# Side-chain variants of a nanobody against a DUF551 protein

A site made mostly of loops and short strands poses a mixed chemical problem: a binder must cover aromatic and aliphatic side chains while accommodating histidines, an aspartate and exposed backbone groups. The site examined here lay on a DUF551 domain-containing protein from the Rhizobium/Agrobacterium group.

Target sequence: MTDITKAAKKLIDCVEFDMNGAGGKGGNGGLLSDTTLRAAHDLRVIMSREAVSAWKTMDTAPRNGTVIQAWHTVHKCPISILWNEQGHDFNGETLHWFERSYTTVWPEHVFSHWMPLPSQPMTKGGAA

Starting nanobody sequence: QVQLVESGGGLVQPGGSLRLSCAASGFTVGDAYMTWVRQAPGKGPEWIATINYGGTIYYADSTKGRFTISRDNAKNTLYLQMTSLKPEDTALYYCARMRYDEELLIYRIYRGPGTQVTVSS

Backbone model:
């Protein structure tokens, strides 16, 4: 069970106890207890930490044409890029990291970290 | 307005020769970083040859010795002389200008629409 899943379950259990009680103990009359507020805070911290931990160092980036997000260290923003095995020359150096349209190419050293692109948005009716 | 228009492609038998031309407008070829790039179906683009601002020439290993890049500054035109053509050379061939954008720290590639080269028996 992941850290987020465990923290979310803890929060749900705390809310249910506040509403209904459990095991012969009274709840909190539907009001949020200090335990529930702490569980909510802990989940928020874990969710923030998990988002940061999704970034991986560039040495692990897939060099197979998969589109990734890469962190540009100078402009401090993510860029969508892919590895083109054929590359393109610039003054005797072959550059491989292209944007999806193949109209922009970067040297690898401008990127520090990468992460996968997010999943496509879910469409209703397709979830069956 | 910057434009690149390639021509000279066509069907040729293995071992044959073709000369591709690229007419440029809106900028001076002799002052630019000019390249030839090709793309076969289902593959990413492949750089072939470069002639830089100072006239220094680089070739990709796959075409070195068979292809020659040149320019005619009076006609504002880039050329690719191809010899000893193989079926593997079948691709859409693009003339391109590369620019370094110092503000964004990126290398931009501006390509024309391309000219088809087909090497087949």
């Amino acid at each position: 069970m992941t850290d987020i899943t465990k923290a979310a379950k803890k929060l749900i259990d705390c809310v249910e106890f506040d509403m209904n009680g459990a095991g012969g103990k009274g709840g909190n009359g539907g009001l949020l207890s200090d335990t529930t507020l702490r569980a909510a805070h802990d989940l928020r911290v874990i969710m923030s930490r998990e988002a940061v931990s999704a970034w991986k160092t560039m040495d692990t980036a897939p060099r197979n044409g998969t589109v990734i997000q890469a962190w540009h260290t100078v402009h401090k923003c993510p860029i969508s890029i892919l590895w083109n095995e054929q590359g393109h020359d610039f003054n005797g150096e072959t550059l491989h990291w292209f944007e999806r349209s193949y109209t922009t190419v970067w040297p690898e050293h401008v990127f520090s970290h990468w992460m996968p692109l997010p999943s496509q948005p879910m469409t209703k009716g397709g979830a069956a | 307005q910057v434009q690149l228009v390639e021509s000279g492609g066509g069907l040729v038998q293995p071992g044959g020769s073709l000369r591709l031309s690229c007419a440029a407008s809106g900028f001076t070829v002799g002052d630019a970083y000019m390249t030839w790039v090709r793309q076969a179906p289902g593959k990413g683009p492949e750089w072939i040859a470069t002639i830089n601002y100072g006239g220094t020439i680089y070739y990709a290993d796959s075409t070195k010795g068979r292809f020659t890049i040149s320019r005619d500054n009076a006609k504002n035109t880039l050329y690719l002389q191809m010899t000893s053509l193989k079926p593997e050379d079948t691709a859409l061939y693009y003339c391109a200008r590369m620019r370094y954008d110092e503000e964004l720290l990126i290398y931009r590639i501006y390509r024309g629409p391309g000219t088809q080269v087909t090497v087949s028996s």

All complexes were computer models, and every binding outcome was predicted from them rather than measured. In each round, a script made one replacement in the running best, and the variant was ranked against that design. Residues are numbered sequentially along each chain, without an antibody numbering scheme. CDR1, CDR2 and CDR3 denote the binder's variable loops.

## 1. Leucine 105 to phenylalanine

Binder leucine 105, which rested against target Val74 from CDR3, was changed to phenylalanine. Predicted binding stayed about the same, and leucine was retained. The ring kept that contact and also reached target Val110, so covering more nonpolar surface here appeared to bring little benefit.

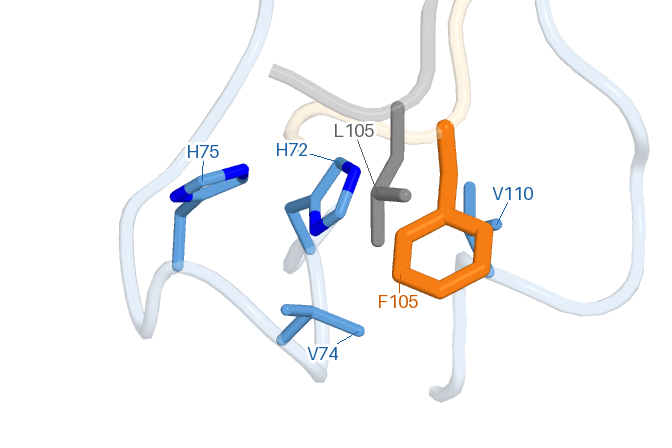
Leucine 105 (gray) to phenylalanine (orange), with target His72, Val74, His75 and Val110 (blue). The close-ups each come from a single predicted structure, whose polar contacts are dashed; a bond that most other predictions lack is treated as absent in the text.

## 2. Tyrosine 33 to leucine

In CDR1, binder tyrosine 33 was changed to leucine. The tyrosine had lain against target Phe90 and formed hydrogen bonds to target Asp89 and the backbone of target Asn91. The variant was predicted to bind about as well and was not adopted.

Leucine touched target Phe90 and Asn91, while binder Thr50 gained a hydrogen bond to target Asp89 and binder Ile109 met target Val105. These adjustments may have offset the lost bonds.

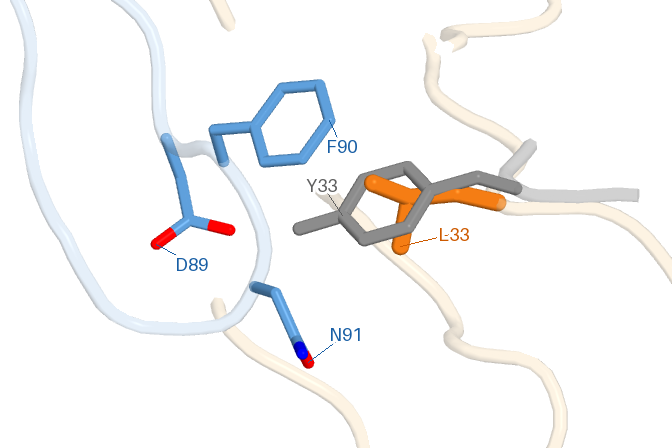
Tyrosine 33 to leucine, beside target Asp89, Phe90 and Asn91.

## 3. Tyrosine 33 to glutamate

Binder tyrosine 33, with the same ties to target Asp89, Phe90 and Asn91, was next changed to glutamate. The prediction hardly moved, so tyrosine stayed.

Glutamate preserved the contact with target Phe90 and the bond to the target Asn91 backbone, but brought its negative charge close to that of target Asp89. Binder Ile109 again reached target Val105. Taken with the leucine result, this suggested that position 33 did not need an aromatic ring.

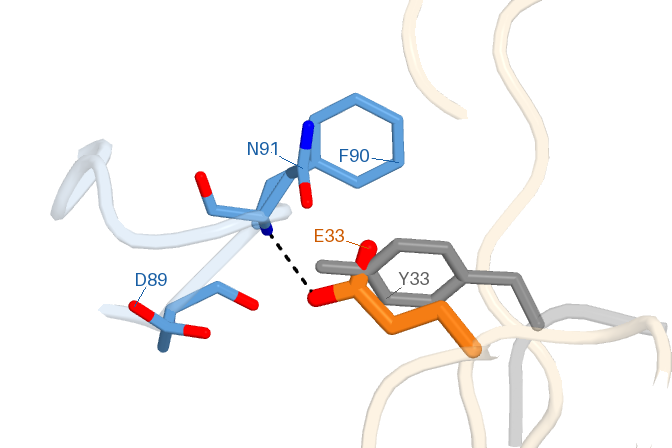
Tyrosine 33 to glutamate, beside target Asp89, Phe90 and Asn91.

## 4. Arginine 108 to valine

Binder arginine 108, a CDR3 residue that only grazed target Thr103 and Thr104, was changed to valine. No clear change in binding was predicted, and the replacement was set aside. Valine just brushed target Thr103, and probably neither side chain engaged the target enough to matter.

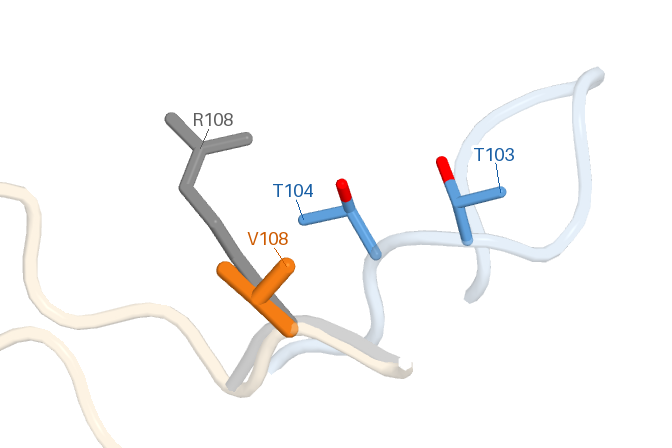
Arginine 108 to valine, with target Thr103 and Thr104.

## 5. Methionine 98 to leucine

Near the start of CDR3, binder methionine 98 sat against target His88 and Phe90 and was changed to leucine. Modelled binding was comparable, leaving the running best unchanged. Leucine met the same rings, and its similar volume and nonpolar character likely made it an even exchange.

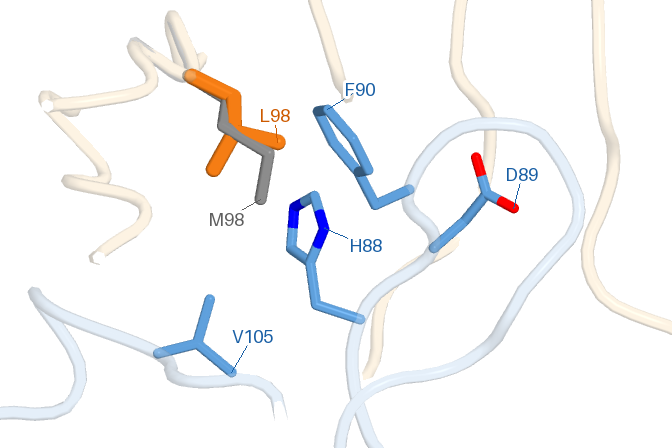
Methionine 98 to leucine, near target His88, Asp89, Phe90 and Val105.

## 6. Isoleucine 109 to histidine

Binder isoleucine 109, in CDR3, was changed to histidine. The isoleucine had contacted target His88 and Thr103, and its backbone had been hydrogen-bonded to that threonine's backbone. The replacement was predicted to weaken binding and was dropped.

The variant could not be placed reliably on the target, so its contacts were unknown. A flat, polar imidazole may have been a poor match for space previously filled by a branched hydrocarbon.

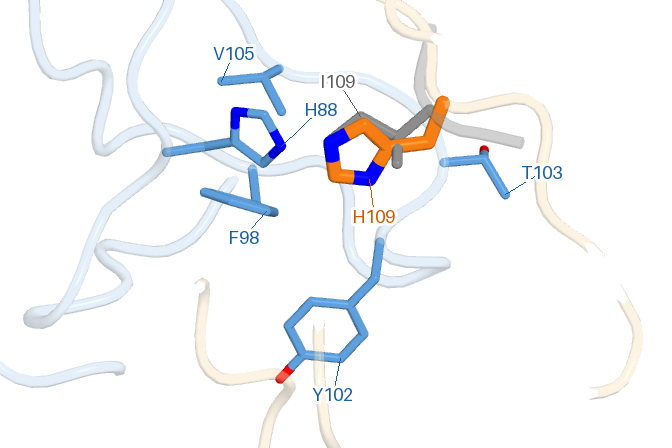
Isoleucine 109 to histidine, among target His88, Phe98, Tyr102, Thr103 and Val105.

## 7. Isoleucine 109 to asparagine

This round changed binder isoleucine 109, seated against target His88 and Thr103, to asparagine. The variant was predicted to bind worse and was discarded. No dependable arrangement of the complex emerged. Asparagine is only somewhat smaller than isoleucine, so the cost of withdrawing its amide from water was a plausible cause.

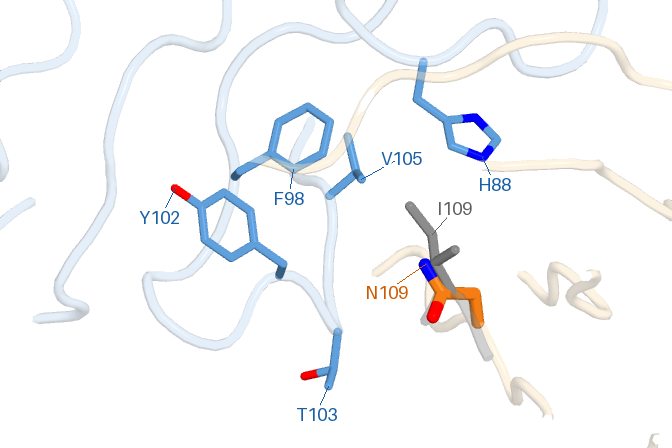
Isoleucine 109 to asparagine, among target His88, Phe98, Tyr102, Thr103 and Val105.

## 8. Isoleucine 109 to threonine

Binder isoleucine 109, still touching target His88 and Thr103, was changed to threonine. Weaker binding was predicted, and isoleucine remained. The binder's position on the target was again uncertain. Threonine shares isoleucine's branch at the beta carbon but is smaller and carries a hydroxyl, which suggested that branching could not substitute for nonpolar surface.

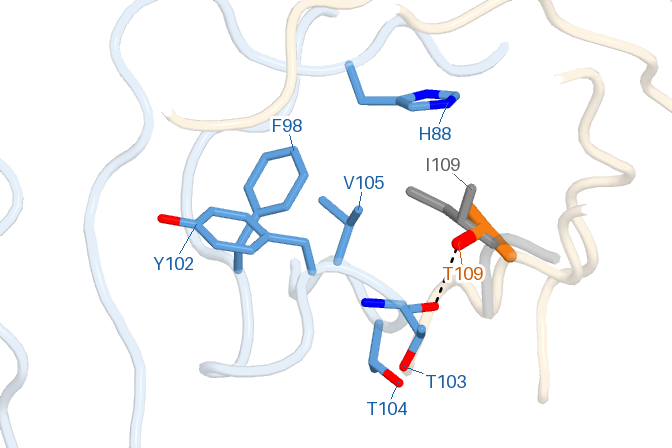
Isoleucine 109 to threonine, with target residues including His88, Thr103 and Val105.

## 9. Arginine 108 to tyrosine

Binder arginine 108, in glancing contact with target Thr103 and Thr104, was changed to tyrosine. The variant was predicted to bind much like the running best and was not kept. The ring merely skimmed the same threonines. With charged, aliphatic and aromatic residues faring alike, this side chain seemed to contribute little.

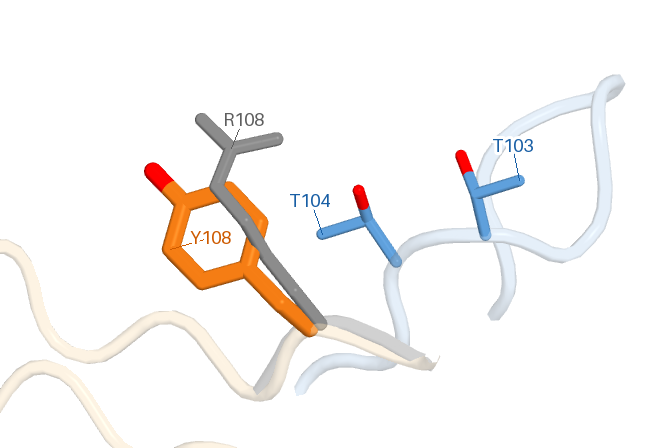
Arginine 108 to tyrosine, with target Thr103 and Thr104.

## 10. Leucine 104 to isoleucine

In CDR3, binder leucine 104 was changed to isoleucine. Leucine had leaned on target His75 and hydrogen-bonded to it through its own backbone. Predicted binding was essentially unaltered, so leucine stayed. Isoleucine preserved these interactions, and binder Ile109 picked up target Val105. A backbone bond would be expected to survive such an exchange of isomers.

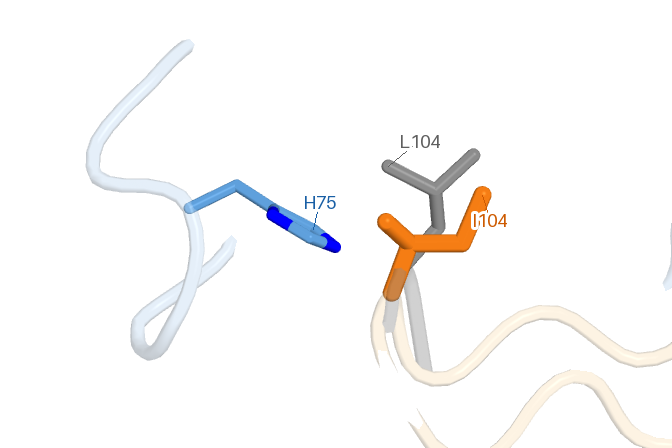
Leucine 104 to isoleucine, next to target His75.

## 11. Tyrosine 58 to arginine

Binder tyrosine 58, in CDR2, lay across target Asp89, Asn91 and Gly92 and was changed to arginine. The replacement was predicted to strengthen binding, and the variant became the running best.

Arginine contacted target Asp89 and Gly92 and formed a salt bridge with the aspartate, although it no longer touched target Asn91. Charge pairing was the likely source of the gain: a flexible, positively charged side chain could complement a carboxylate that the neutral ring had only rested against.

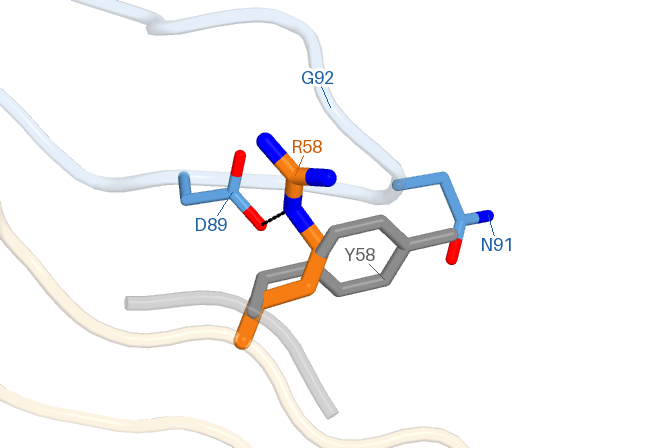
Tyrosine 58 to arginine, with target Asp89, Asn91 and Gly92.

## 12. Isoleucine 106 to alanine

In the binder now carrying Arg58, isoleucine 106 of CDR3 was changed to alanine. The isoleucine had pressed against target Thr104 and Trp106. This variant was predicted to bind far better and took over as the running best.

Alanine kept only the contact with target Trp106, and the neighboring bonds shifted. The backbone of binder Leu104 switched its hydrogen bond from target His75 to target His72, while the backbone of binder Glu103 took up His75. Elsewhere, binder Thr35 lost its hydrogen bond to target His88, and binder Arg58 lost its packing against target Asp89 but kept the salt bridge. Trimming the side chain to a methyl group may have relieved crowding and let CDR3 settle more favorably.

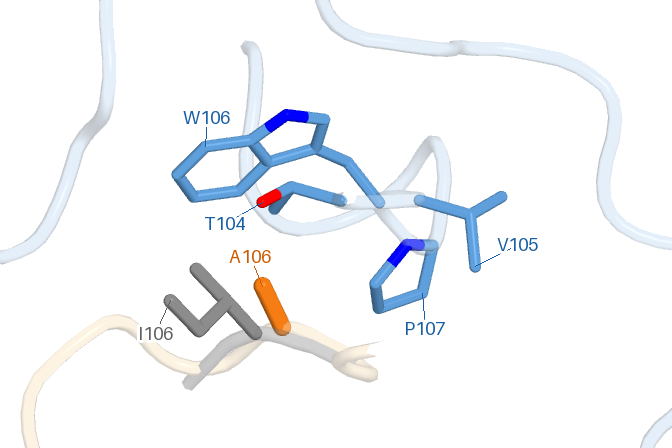
Isoleucine 106 to alanine, alongside target Thr104, Val105, Trp106 and Pro107.

## 13. Methionine 98 to valine

With binder Arg58 and Ala106 in place, methionine 98, which touched target His88 and Phe90, was changed to valine. Stronger binding was predicted, and the replacement was carried forward.

Valine retained target Phe90 but not His88, and binder Ile109 gained contact with target Val105. Binder Tyr33, Arg58 and Leu105 lost their packing against target Phe90, Gly92 and His72, respectively. The contacts alone did not explain the improvement. Since leucine had made no difference in an earlier background, valine's shorter, more constrained side chain may simply have fitted more easily.

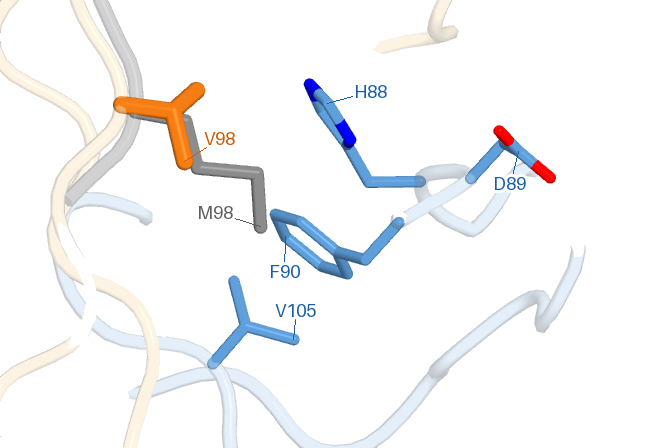
Methionine 98 to valine, near target His88, Asp89, Phe90 and Val105.

## 14. Leucine 104 to histidine

Binder leucine 104, whose backbone now bonded to target His72, was changed to histidine. Binding was predicted to be similar, and the running best stood. Histidine kept the bond and lay against target His75, while binder Leu105 lost touch with target Val74. As with isoleucine, the result suggested that this position acted mainly through its backbone.

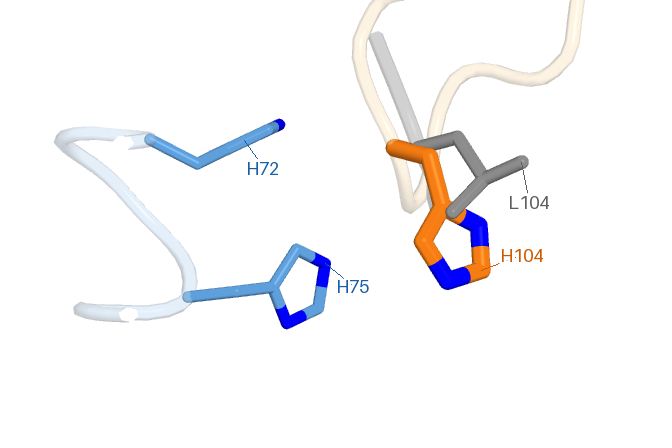
Leucine 104 to histidine, with target His72 and His75.

## 15. Glycine 30 to serine

Binder glycine 30, a CDR1 residue with no persistent partner on the target, was changed to serine. The predicted effect was negligible, and glycine was retained. Serine found no lasting partner either, presumably because the position lay outside the interface.

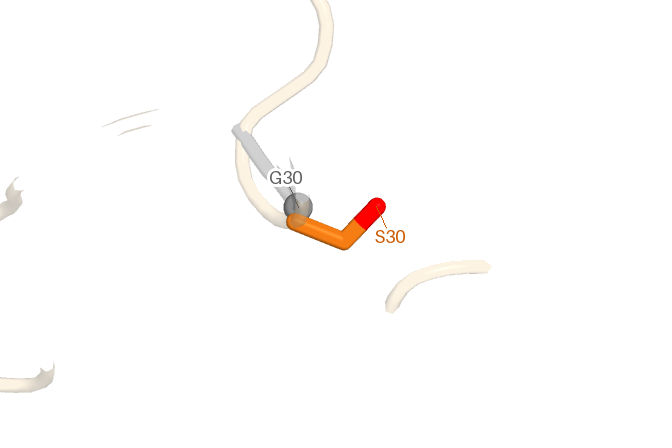
Glycine 30 to serine, with no target residue near enough to be drawn.

## 16. Isoleucine 109 to tyrosine

Binder isoleucine 109 was changed to tyrosine. By this round it touched target His88, Thr103 and Val105 and still shared a backbone hydrogen bond with that threonine. The variant was predicted to bind worse and was rejected.

Tyrosine kept those contacts, reached target Phe98 and hydrogen-bonded to target His88. Binder Tyr33 regained target Phe90 and moved its hydrogen bond from the backbone of target Asn91 to that of target Asp89. The added contacts may have come at the price of crowding or of burying a polar group. The latter would fit every replacement tried here, as each was more polar than isoleucine.

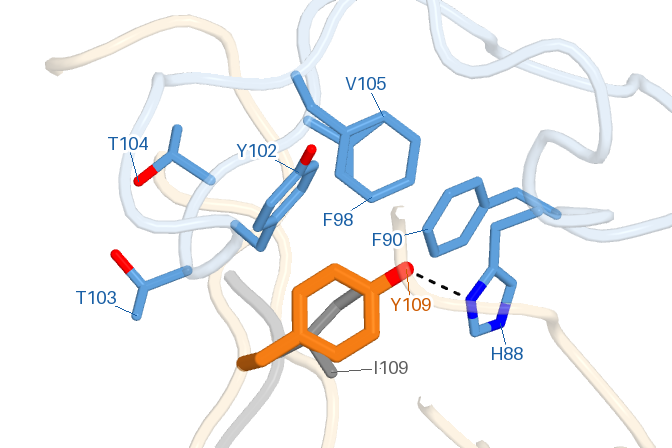
Isoleucine 109 to tyrosine, with target residues including His88, Phe98, Thr103 and Val105.

## 17. Glutamate 103 to tyrosine

Binder glutamate 103, in CDR3, was hydrogen-bonded through its backbone to target His75 and was changed to tyrosine. Predicted binding held roughly level, so glutamate stayed. Tyrosine maintained the bond and added packing against the same histidine. The backbone interaction, available to either residue, probably mattered more than the side chain.

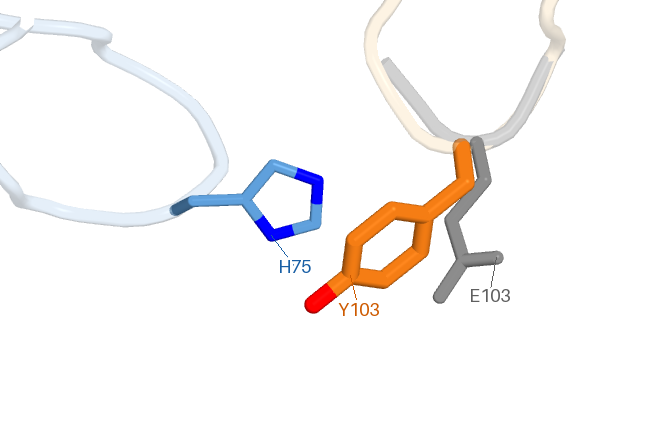
Glutamate 103 to tyrosine, next to target His75.

## 18. Leucine 105 to tyrosine

Binder leucine 105, by then in contact with target Val74 and Val110, was changed to tyrosine. The replacement was predicted neither to strengthen nor to weaken binding appreciably and was not adopted. Tyrosine touched only target Val74. Neither losing target Val110 here nor gaining it with phenylalanine earlier had a clear effect, suggesting that this contact was minor.

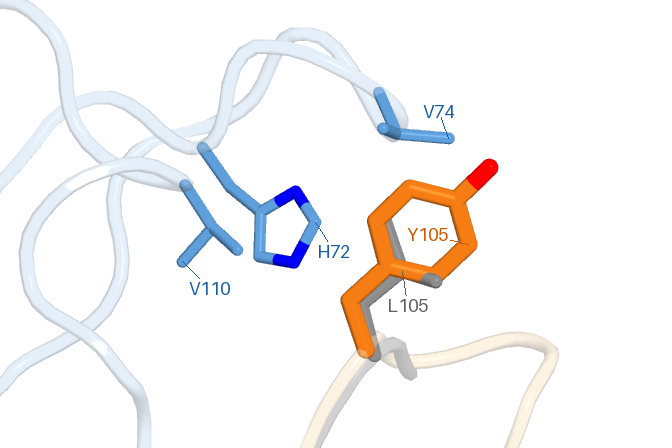
Leucine 105 to tyrosine, with target His72, Val74 and Val110.

## The best design and what the predictions favor

The best design overall combined tyrosine 58 to arginine, isoleucine 106 to alanine and methionine 98 to valine. It was predicted to bind far better than the starting nanobody, and its interface was modelled with confidence.

Final nanobody sequence: QVQLVESGGGLVQPGGSLRLSCAASGFTVGDAYMTWVRQAPGKGPEWIATINYGGTIRYADSTKGRFTISRDNAKNTLYLQMTSLKPEDTALYYCARVRYDEELLAYRIYRGPGTQVTVSS

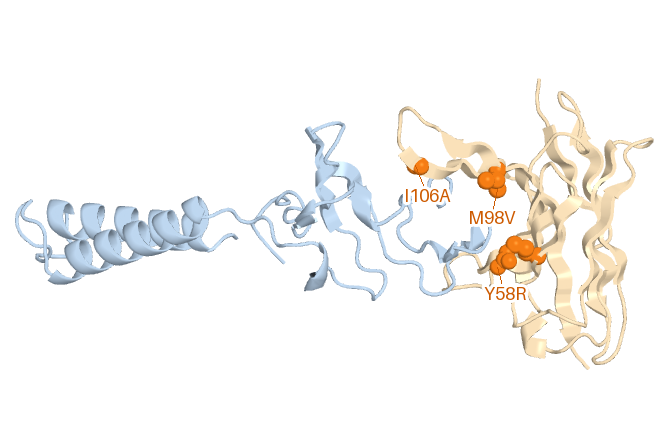
The whole final complex, with the target in pale blue, the binder in pale orange and side chains that differ from the start as orange spheres.

The predictions favor a CDR3 that lies backbone to backbone with the target, pairing binder Tyr107 with target Val105 and binder Ile109 with target Thr103. Binder Tyr107 also covers target Phe90 and Leu95, while in the framework, binder Trp47 meets target His88 and Asp89, and binder Pro45 meets target Asn84 and Tyr102. Binder positions 45, 47 and 107 were never varied, so their importance is inferred from contacts alone.

Among the binder positions tested, the predictions favor a small residue such as alanine at 106, a compact nonpolar one such as valine at 98, a positively charged arginine at 58 facing target Asp89, and aliphatic isoleucine at 109. Binder positions 30, 33, 103, 104, 105 and 108 tolerated the replacements tried without predicted gain. The models argue against isoleucine's bulk at 106, against adding rings merely to reach more of the target, and against polar side chains at 109, whether small or aromatic.